Nanobody design against a Brevibacillus phage portal protein

The binder, a nanobody, covers a mostly helical surface of a Brevibacillus phage portal protein, where hydrophobic side chains lie among acidic ones. All structures and outcomes here come from computation, not experiment.

Target sequence: MSDLSVFFAENVNMNVTEEVFVSDKFKDKKGKVVKWKIKAISEEENKEVRKKASVRKKVKKNQYTSELDNELYNMELVLQSVVFPDLYNAELQKSYDVVGADNLIRKMLFPGEFANLLQEVIAINGYDKEVDEMADEIKN

Starting nanobody: QLQLVESGGGLVQAGGSMRLSCAASGTSVTFIMGWHRQAPGKQRELVAKILARRIKYDDSVKGRFTISRDNTKNTVYLQMNSLKVEDTAVYYCAAVNPLVDPEIYWGQGTQVTVSS

The predicted pose of the binder on its target:
């Protein structure tokens, strides 16, 4: 008889979060840089991210396919993974003269800062564990 | 297509140091990057890989090799210290985008030869 109790939801910590340095532009009242907080998302949440990042492409007359837009997926993955600051806060968005969390983060961060945040998000979501197995497939 | 160009290889005496660089020809922010090596008559094997703050080293190089990455230059580095004769190999830069296509991109390789 296998013991399934270790898999029950009450025995599993689903809240994987990390504080990460993103930008030195955001300082508290003491002048200390405020880190951002990110989380790992569930596969259920990832399904919704992929859905939002999918676009329809016309293949032939009256024939369509759905393709994942990589740039949109990257943005949506970041937006879903950031816990703090709350990028959906309306007053924060207004302070940058934008509407929408995607427009907000594009205003807040330099390109290199966004790139570093995206890499942290990819890593916390477990994507970094596949390289060894793929290398074995390409021996020629 | 992402292209990877290694530099920095050559001949070094045992106990010496060498630094390898790998420049990517396009943005690879979402890519895991790293180094593999292939000694004569052996299979290509992982040396080190990096994504953000997550780094993995093969046990044979821990404490001697350091991988680092500059995302603004699309470049990854391998600092090799306390080199041993058994580190002699062709070193390949590798990159893979784990989000979309599992295709691995390889550089052409650079020879590192450690003499006793």
């Amino acid at each position: 008889m296998s013991d399934l109790s270790v898999f029950f939801a009450e025995n599993v910590n689903m809240n994987v979060t990390e504080e990460v340095f993103v930008s030195d532009k955001f300082k508290d009242k003491k002048g200390k840089v405020v880190k951002w907080k990110i989380k790992a998302i569930s596969e259920e949440e990832n399904k919704e991210v992929r859905k939002k990042a999918s676009v329809r492409k016309k293949v032939k007359k009256n024939q369509y396919t759905s393709e994942l837009d990589n740039e949109l997926y990257n943005m949506e993955l970041v937006l879903q993974s950031v816990v703090f600051p709350d990028l959906y806060n309306a007053e924060l968005q207004k302070s940058y003269d934008v509407v929408g969390a995607d427009n907000l983060i594009r205003k807040m961060l330099f390109p290199g800062e966004f790139a570093n945040l995206l890499q942290e998000v990819i890593a916390i979501n477990g994507y970094d564990k596949e390289v060894d197995e793929m290398a074995d497939e390409i021996k020629n | 297509q992402l292209q990877l160009v290694e530099s920095g290889g050559g001949l070094v005496q045992a106990g010496g140091s060498m630094r390898l660089s790998c420049a990517a020809s396009g943005t690879s922010v979402t890519f895991i990057m790293g180094w593999h090596r292939q000694a004569p008559g052996k299979q290509r094997e992982l040396v080190a890989k990096i994504l953000a703050r997550r780094i993995k080293y093969d046990d044979s190089v821990k404490g001697r090799f350091t991988i680092s990455r500059d995302n603004t230059k699309n470049t990854v580095y391998l600092q090799m210290n306390s080199l041993k004769v058994e580190d002699t190999a062709v070193y390949y830069c590798a990159a893979v985008n784990p989000l979309v296509d599992p295709e691995i991109y390889w550089g052409q390789g650079t020879q590192v030869t450690v003499s006793s």

Numbering is sequential along each chain, not by an antibody scheme. Each round mutates the working design, the best so far, in its binding loops, CDR1 to CDR3.

Round 1 changes A to K at position 52 in CDR2, plus V to I at 96 and L to D at 99 in CDR3. The alanine touches target Q119 and E120, the valine V131, and the leucine Y73, I122 and Y127. The prediction flags a possible large affinity loss. No reliable pose emerges, perhaps because aspartate brings charge into a hydrophobic patch.

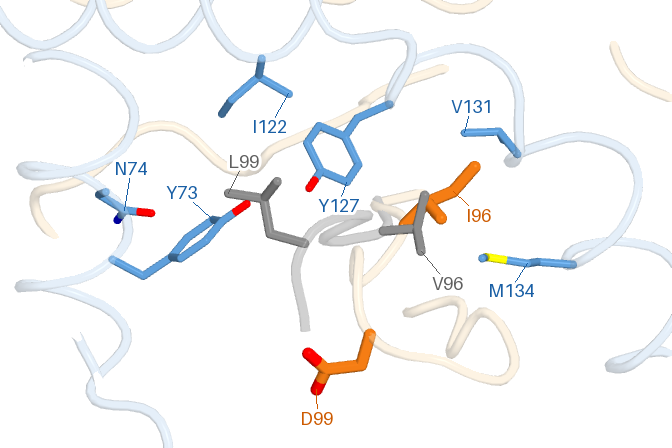
L to D at 99 and V to I at 96, overlaid on the earlier pose, with old side chains gray, new ones orange and target residues, including Y73 and V131, blue. Each close-up shows one of several predicted models, with close polar atoms joined by dashes; the text follows the consensus of the predictions, so the two can differ.

Round 2 changes I to V at position 32 in CDR1, L to S at 51 in CDR2 and V to I at 96. The isoleucine meets target D128 and V131, the leucine Q119, I122, A123 and D128, and the valine V131. This reads as a loss for predicted binding. The new contacts are uncertain, but serine may give up useful nonpolar packing.

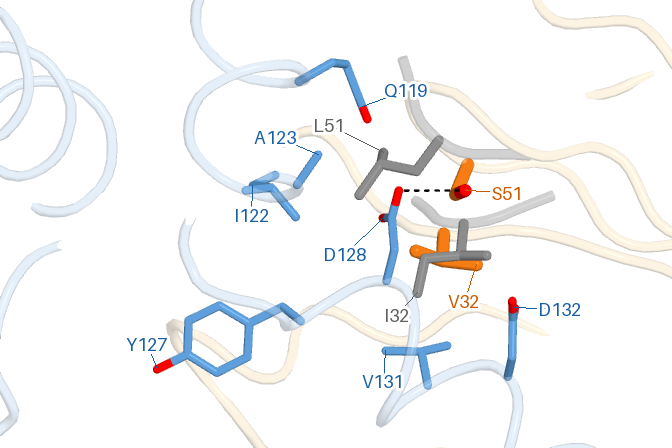
L to S at 51 and I to V at 32, with target I122, D128 and V131.

Round 3 changes K to D at position 56, a CDR2 salt bridge partner of target D132, and L to F at 99, against target Y73, I122 and Y127. The pair is predicted to render the binder less potent. Its placement is unresolved, though aspartate could repel the acidic surface.

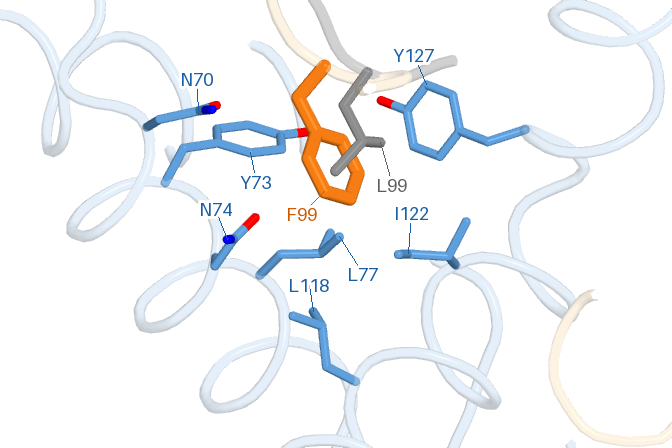
L to F at 99, with target Y73, I122 and Y127.

Round 4 changes L to I at position 51 and R to G at 54. The leucine lies along the target helix around I122, while the arginine pairs with target E18 and touches A123. In terms of modelled binding, the variant is far inferior to the working design. No dependable pose results; glycine removes a charge and may loosen CDR2.

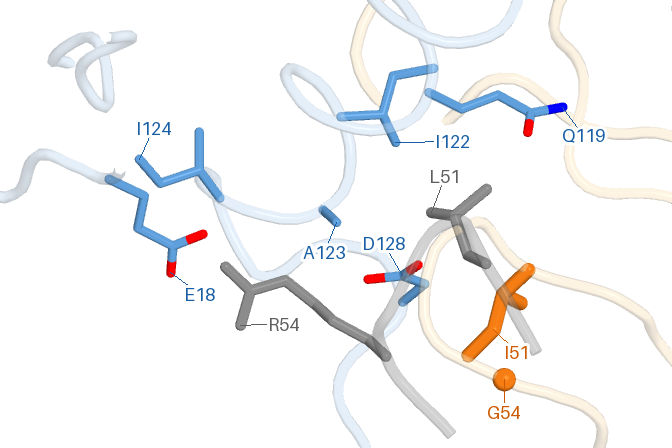
L to I at 51 and R to G at 54, with target E18, I122 and A123.

Round 5 changes K to N at position 49, L to I at 99 and I to W at 104. The old residues touch target V131, the Y73 patch, and M134 and I138, respectively. In summary, predicted binding stays about level. The asparagine only grazes V131, while the other two keep their partners, suggesting that both sites accept some hydrophobic variation.

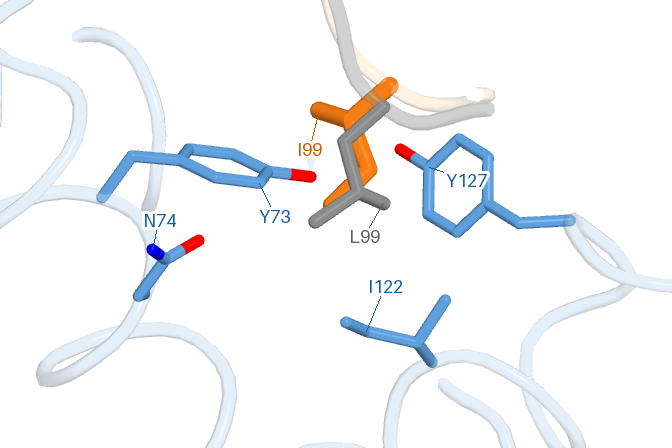
L to I at 99, with target Y73, I122 and Y127.

Round 6 changes L to I at position 51, R to P at 53 and V to L at 100. The leucine sits by target I122, the arginine bridges to E18 and E120, and the valine brushes N70. These draw a flag for a possible loss of computed affinity. The pose is uncertain; proline cannot form salt bridges and may distort the loop.

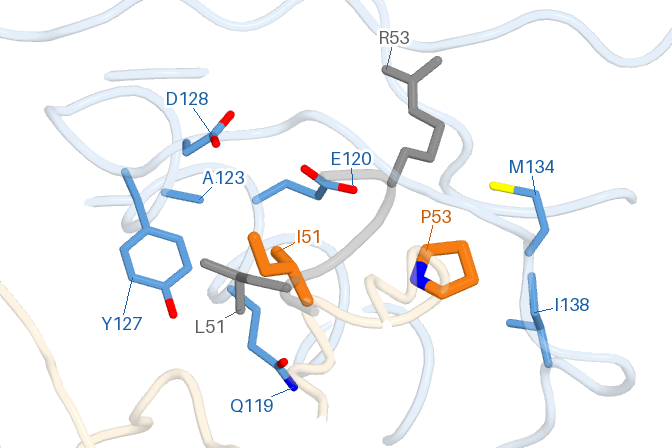
L to I at 51 and R to P at 53, with target Q119, E120 and D128.

Round 7 changes A to L at position 52, against target Q119 and E120, and R to M at 54, paired with target E18. The result looks like a large loss for predicted binding. With no trustworthy pose, crowding at 52 and lost charge at 54 are only plausible explanations.

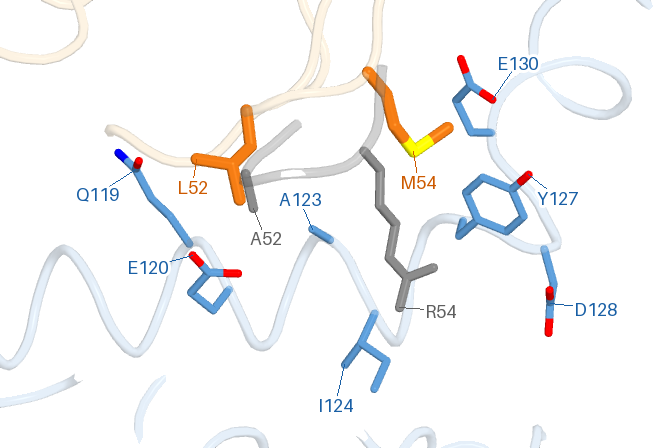
R to M at 54 and A to L at 52, with target Q119, E120 and A123.

Round 8 changes I to P at position 32, beside target D128 and V131, and P to D at 102, which rests on target M134. The mutations are expected to render the binder less potent. Contacts cannot be assigned, but proline may disturb the CDR1 backbone, and aspartate adds acid near an acidic surface.

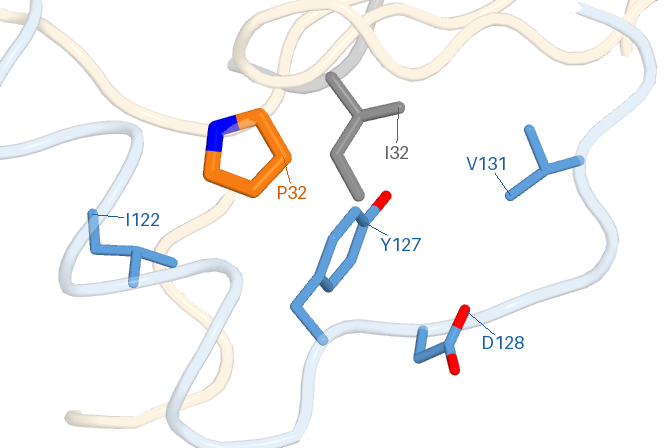
I to P at 32, with target D128 and V131.

Round 9 changes V to I at position 29 and L to R at 51. The valine touches target A115 and Q119, its backbone hydrogen bonding to the latter, and the leucine covers I122 and A123. For predicted binding, this falls far below the working design. No clear pose forms, possibly because arginine fits poorly where leucine was packed.

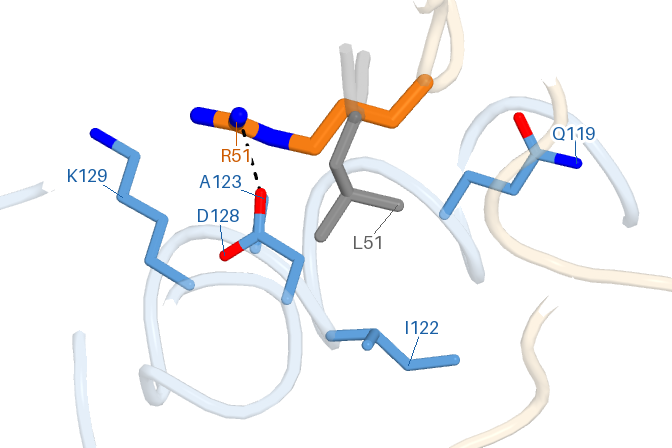
L to R at 51, with target I122, A123 and D128.

Round 10 changes L to Y at position 99, on target Y73, I122 and Y127, and P to T at 102, on target M134. The predicted direction for binding is upward, and both mutations enter the working design. Tyrosine keeps leucine's partners and adds a hydrogen bond to target N74, while threonine makes no lasting contact. Binder P98 gains target I122, and binder I32 loses target V131. A ring that both packs and hydrogen bonds probably helps, though neither mutation is tested alone.

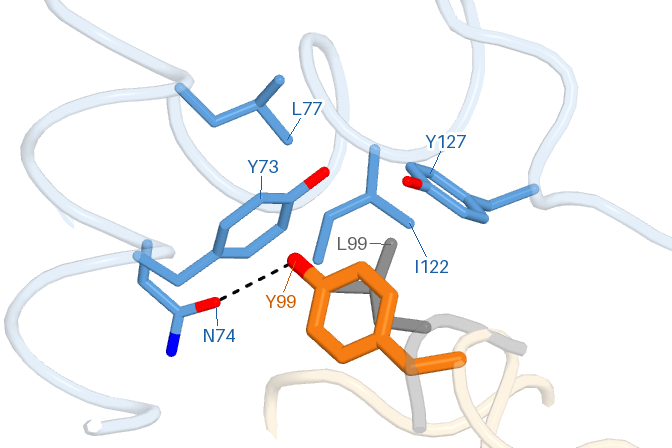
L to Y at 99, with target Y73, N74, I122 and Y127.

Round 11 changes I to V at position 32, K to N at 56 and V to I at 96. Beforehand, the isoleucine skims target Y127, D128 and K129, the lysine rests on V131, and the valine has no stable partner. The computed flag is a possible affinity loss. Position 32 still only skims the surface, and 96 picks up target V131 as 56 lets go. That trade may not repay the lost positive charge.

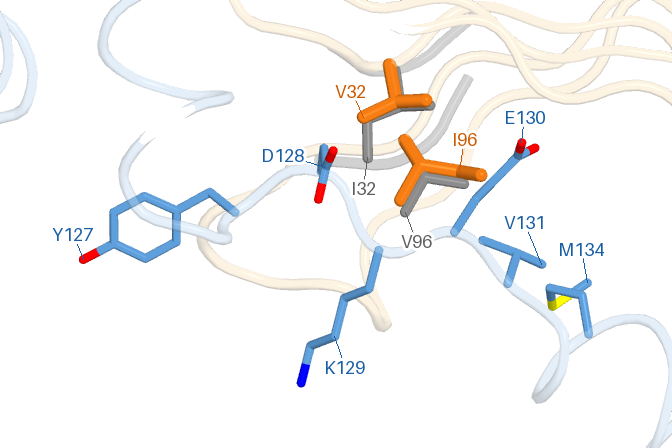
I to V at 32 and V to I at 96, with target D128 and V131.

Round 12 changes L to I at position 51, R to G at 54 and P to T at 98. The leucine touches target Q119, A123 and D128, the arginine bridges to E18, and the proline lies on I122 and Y127. This amounts to a large loss for modelled binding. The pose is unresolved, and the mutations shared with round 4 may again be responsible.

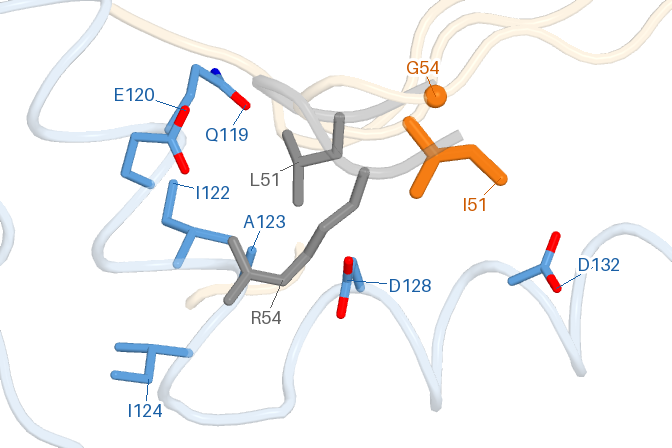
R to G at 54 and L to I at 51, with target Q119, A123 and D128.

Round 13 changes I to Y at position 32, lightly touching the target around D128, and P to M at 98, on target I122 and Y127. In the prediction, this renders the binder far less potent. No convincing placement is found; the larger side chains may crowd the interface, or CDR3 may need proline's rigidity.

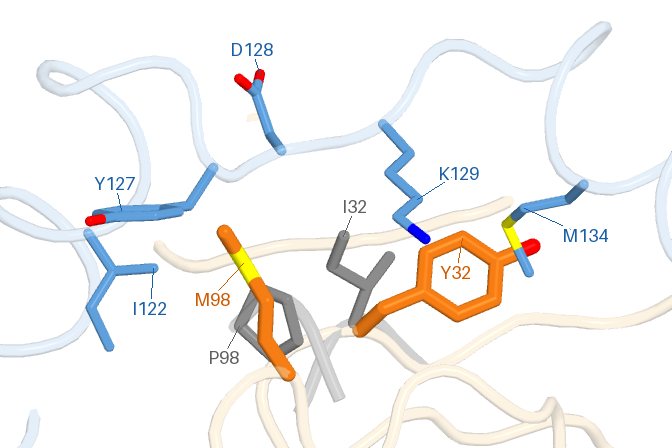
P to M at 98 and I to Y at 32, overlaid on the earlier pose, with target I122, Y127 and D128.

Round 14 changes T to H at position 30 and R to K at both 53 and 54. The threonine touches target L118 and I122; both arginines pair with target E18, and the first also with E120. In terms of predicted binding, the variant is far superior and becomes the working design.

The pose shifts. Binder H30 meets target N70 and hydrogen bonds to N74. Binder K53 keeps the bridge to target E120, touches A123 and bonds through its backbone to D128, while binder K54 lies across target D128 and V131 and pairs with D132. Binder V29 and I32 gain packing, although V29 loses its hydrogen bond and binder L51 leaves target Q119 and A123. The new seating may match the charges better, but the credit belongs to the three mutations together.

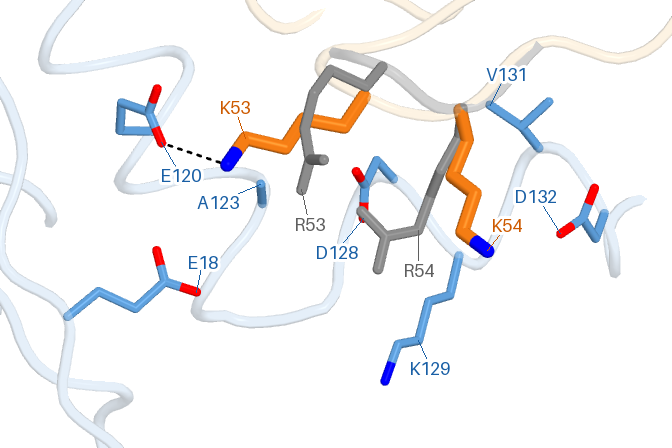
R to K at 53 and 54, with the old binder overlaid on the new pose, and target E18, E120, D128 and D132.

Round 15 changes A to R at position 52, K to H at 54 and K to F at 56. The alanine sits against target D128, and the lysines pair with D132 and D136. In summary, predicted binding heads sharply downward. The contacts are unknown, but two salt bridges are probably lost, and arginine may not fit alanine's space.

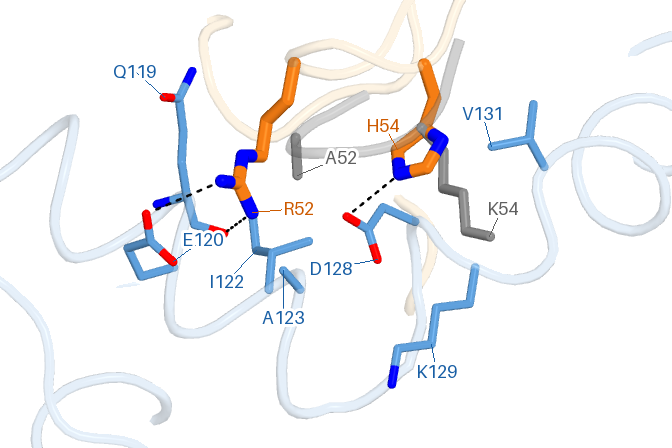
A to R at 52 and K to H at 54, with target D128 and V131.

Round 16 changes V to L at position 29, on target L118 and Q119, and Y to R at 99. The tyrosine lies against target Y73, N74 and Y127, hydrogen bonding to N74 and, by its backbone, to R50. The prediction flags a possible large drop in affinity. Leucine touches target A115 and L118. Arginine keeps both target tyrosines and the N74 hydrogen bond, but loses the N74 packing and the R50 bond. Binder A52 and P98 gain target I122 and E130, respectively. These modest changes hardly explain the drop, though partly burying a charge may contribute.

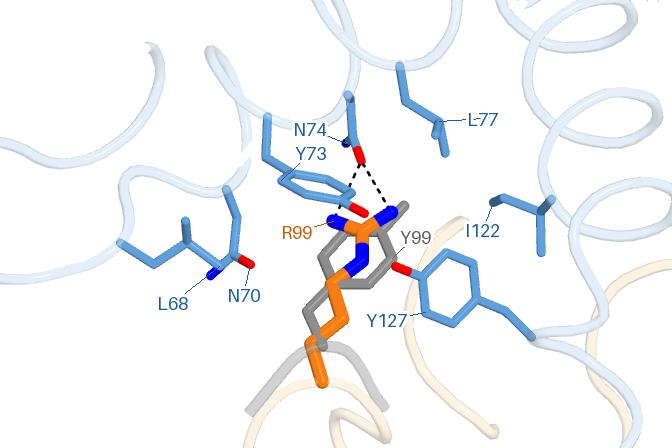
Y to R at 99, with target Y73, N74 and Y127.

The best design overall is that of round 14, carrying H30, K53, K54, Y99 and T102. It is predicted to bind far better than the start, with moderate confidence in its interface.

Final nanobody: QLQLVESGGGLVQAGGSMRLSCAASGTSVHFIMGWHRQAPGKQRELVAKILAKKIKYDDSVKGRFTISRDNTKNTVYLQMNSLKVEDTAVYYCAAVNPYVDTEIYWGQGTQVTVSS

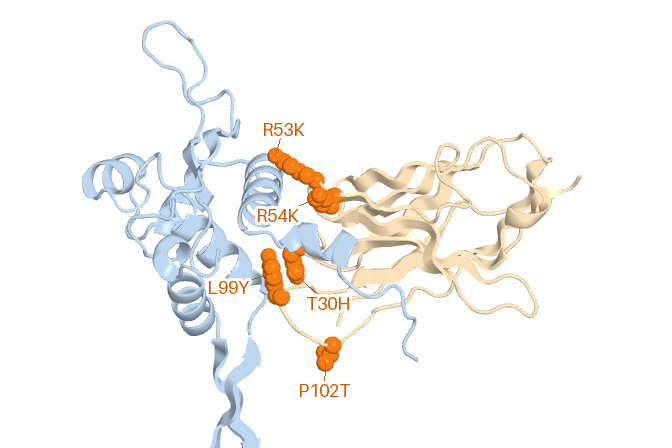
The final complex, with the target pale blue, the binder pale orange and side chains that differ from the start as orange spheres.

The predictions favor a positively charged CDR2, with lysines at 53, 54 and 56 facing target E120, D132 and D136. They also favor rings that can hydrogen bond to target N74: tyrosine at 99, against target Y73 and Y127, and histidine at 30. Binder V29, I32, L51 and a small A52 supply the packing, and P98 seems worth keeping, while 49 and 104 appear more tolerant. Because mutations always come in groups, these preferences are inferences. On that basis, the predictions argue against charge at 99, bulk at 52, replacing L51, proline at 32 or 53, and removing the positive charge at 54 or 56.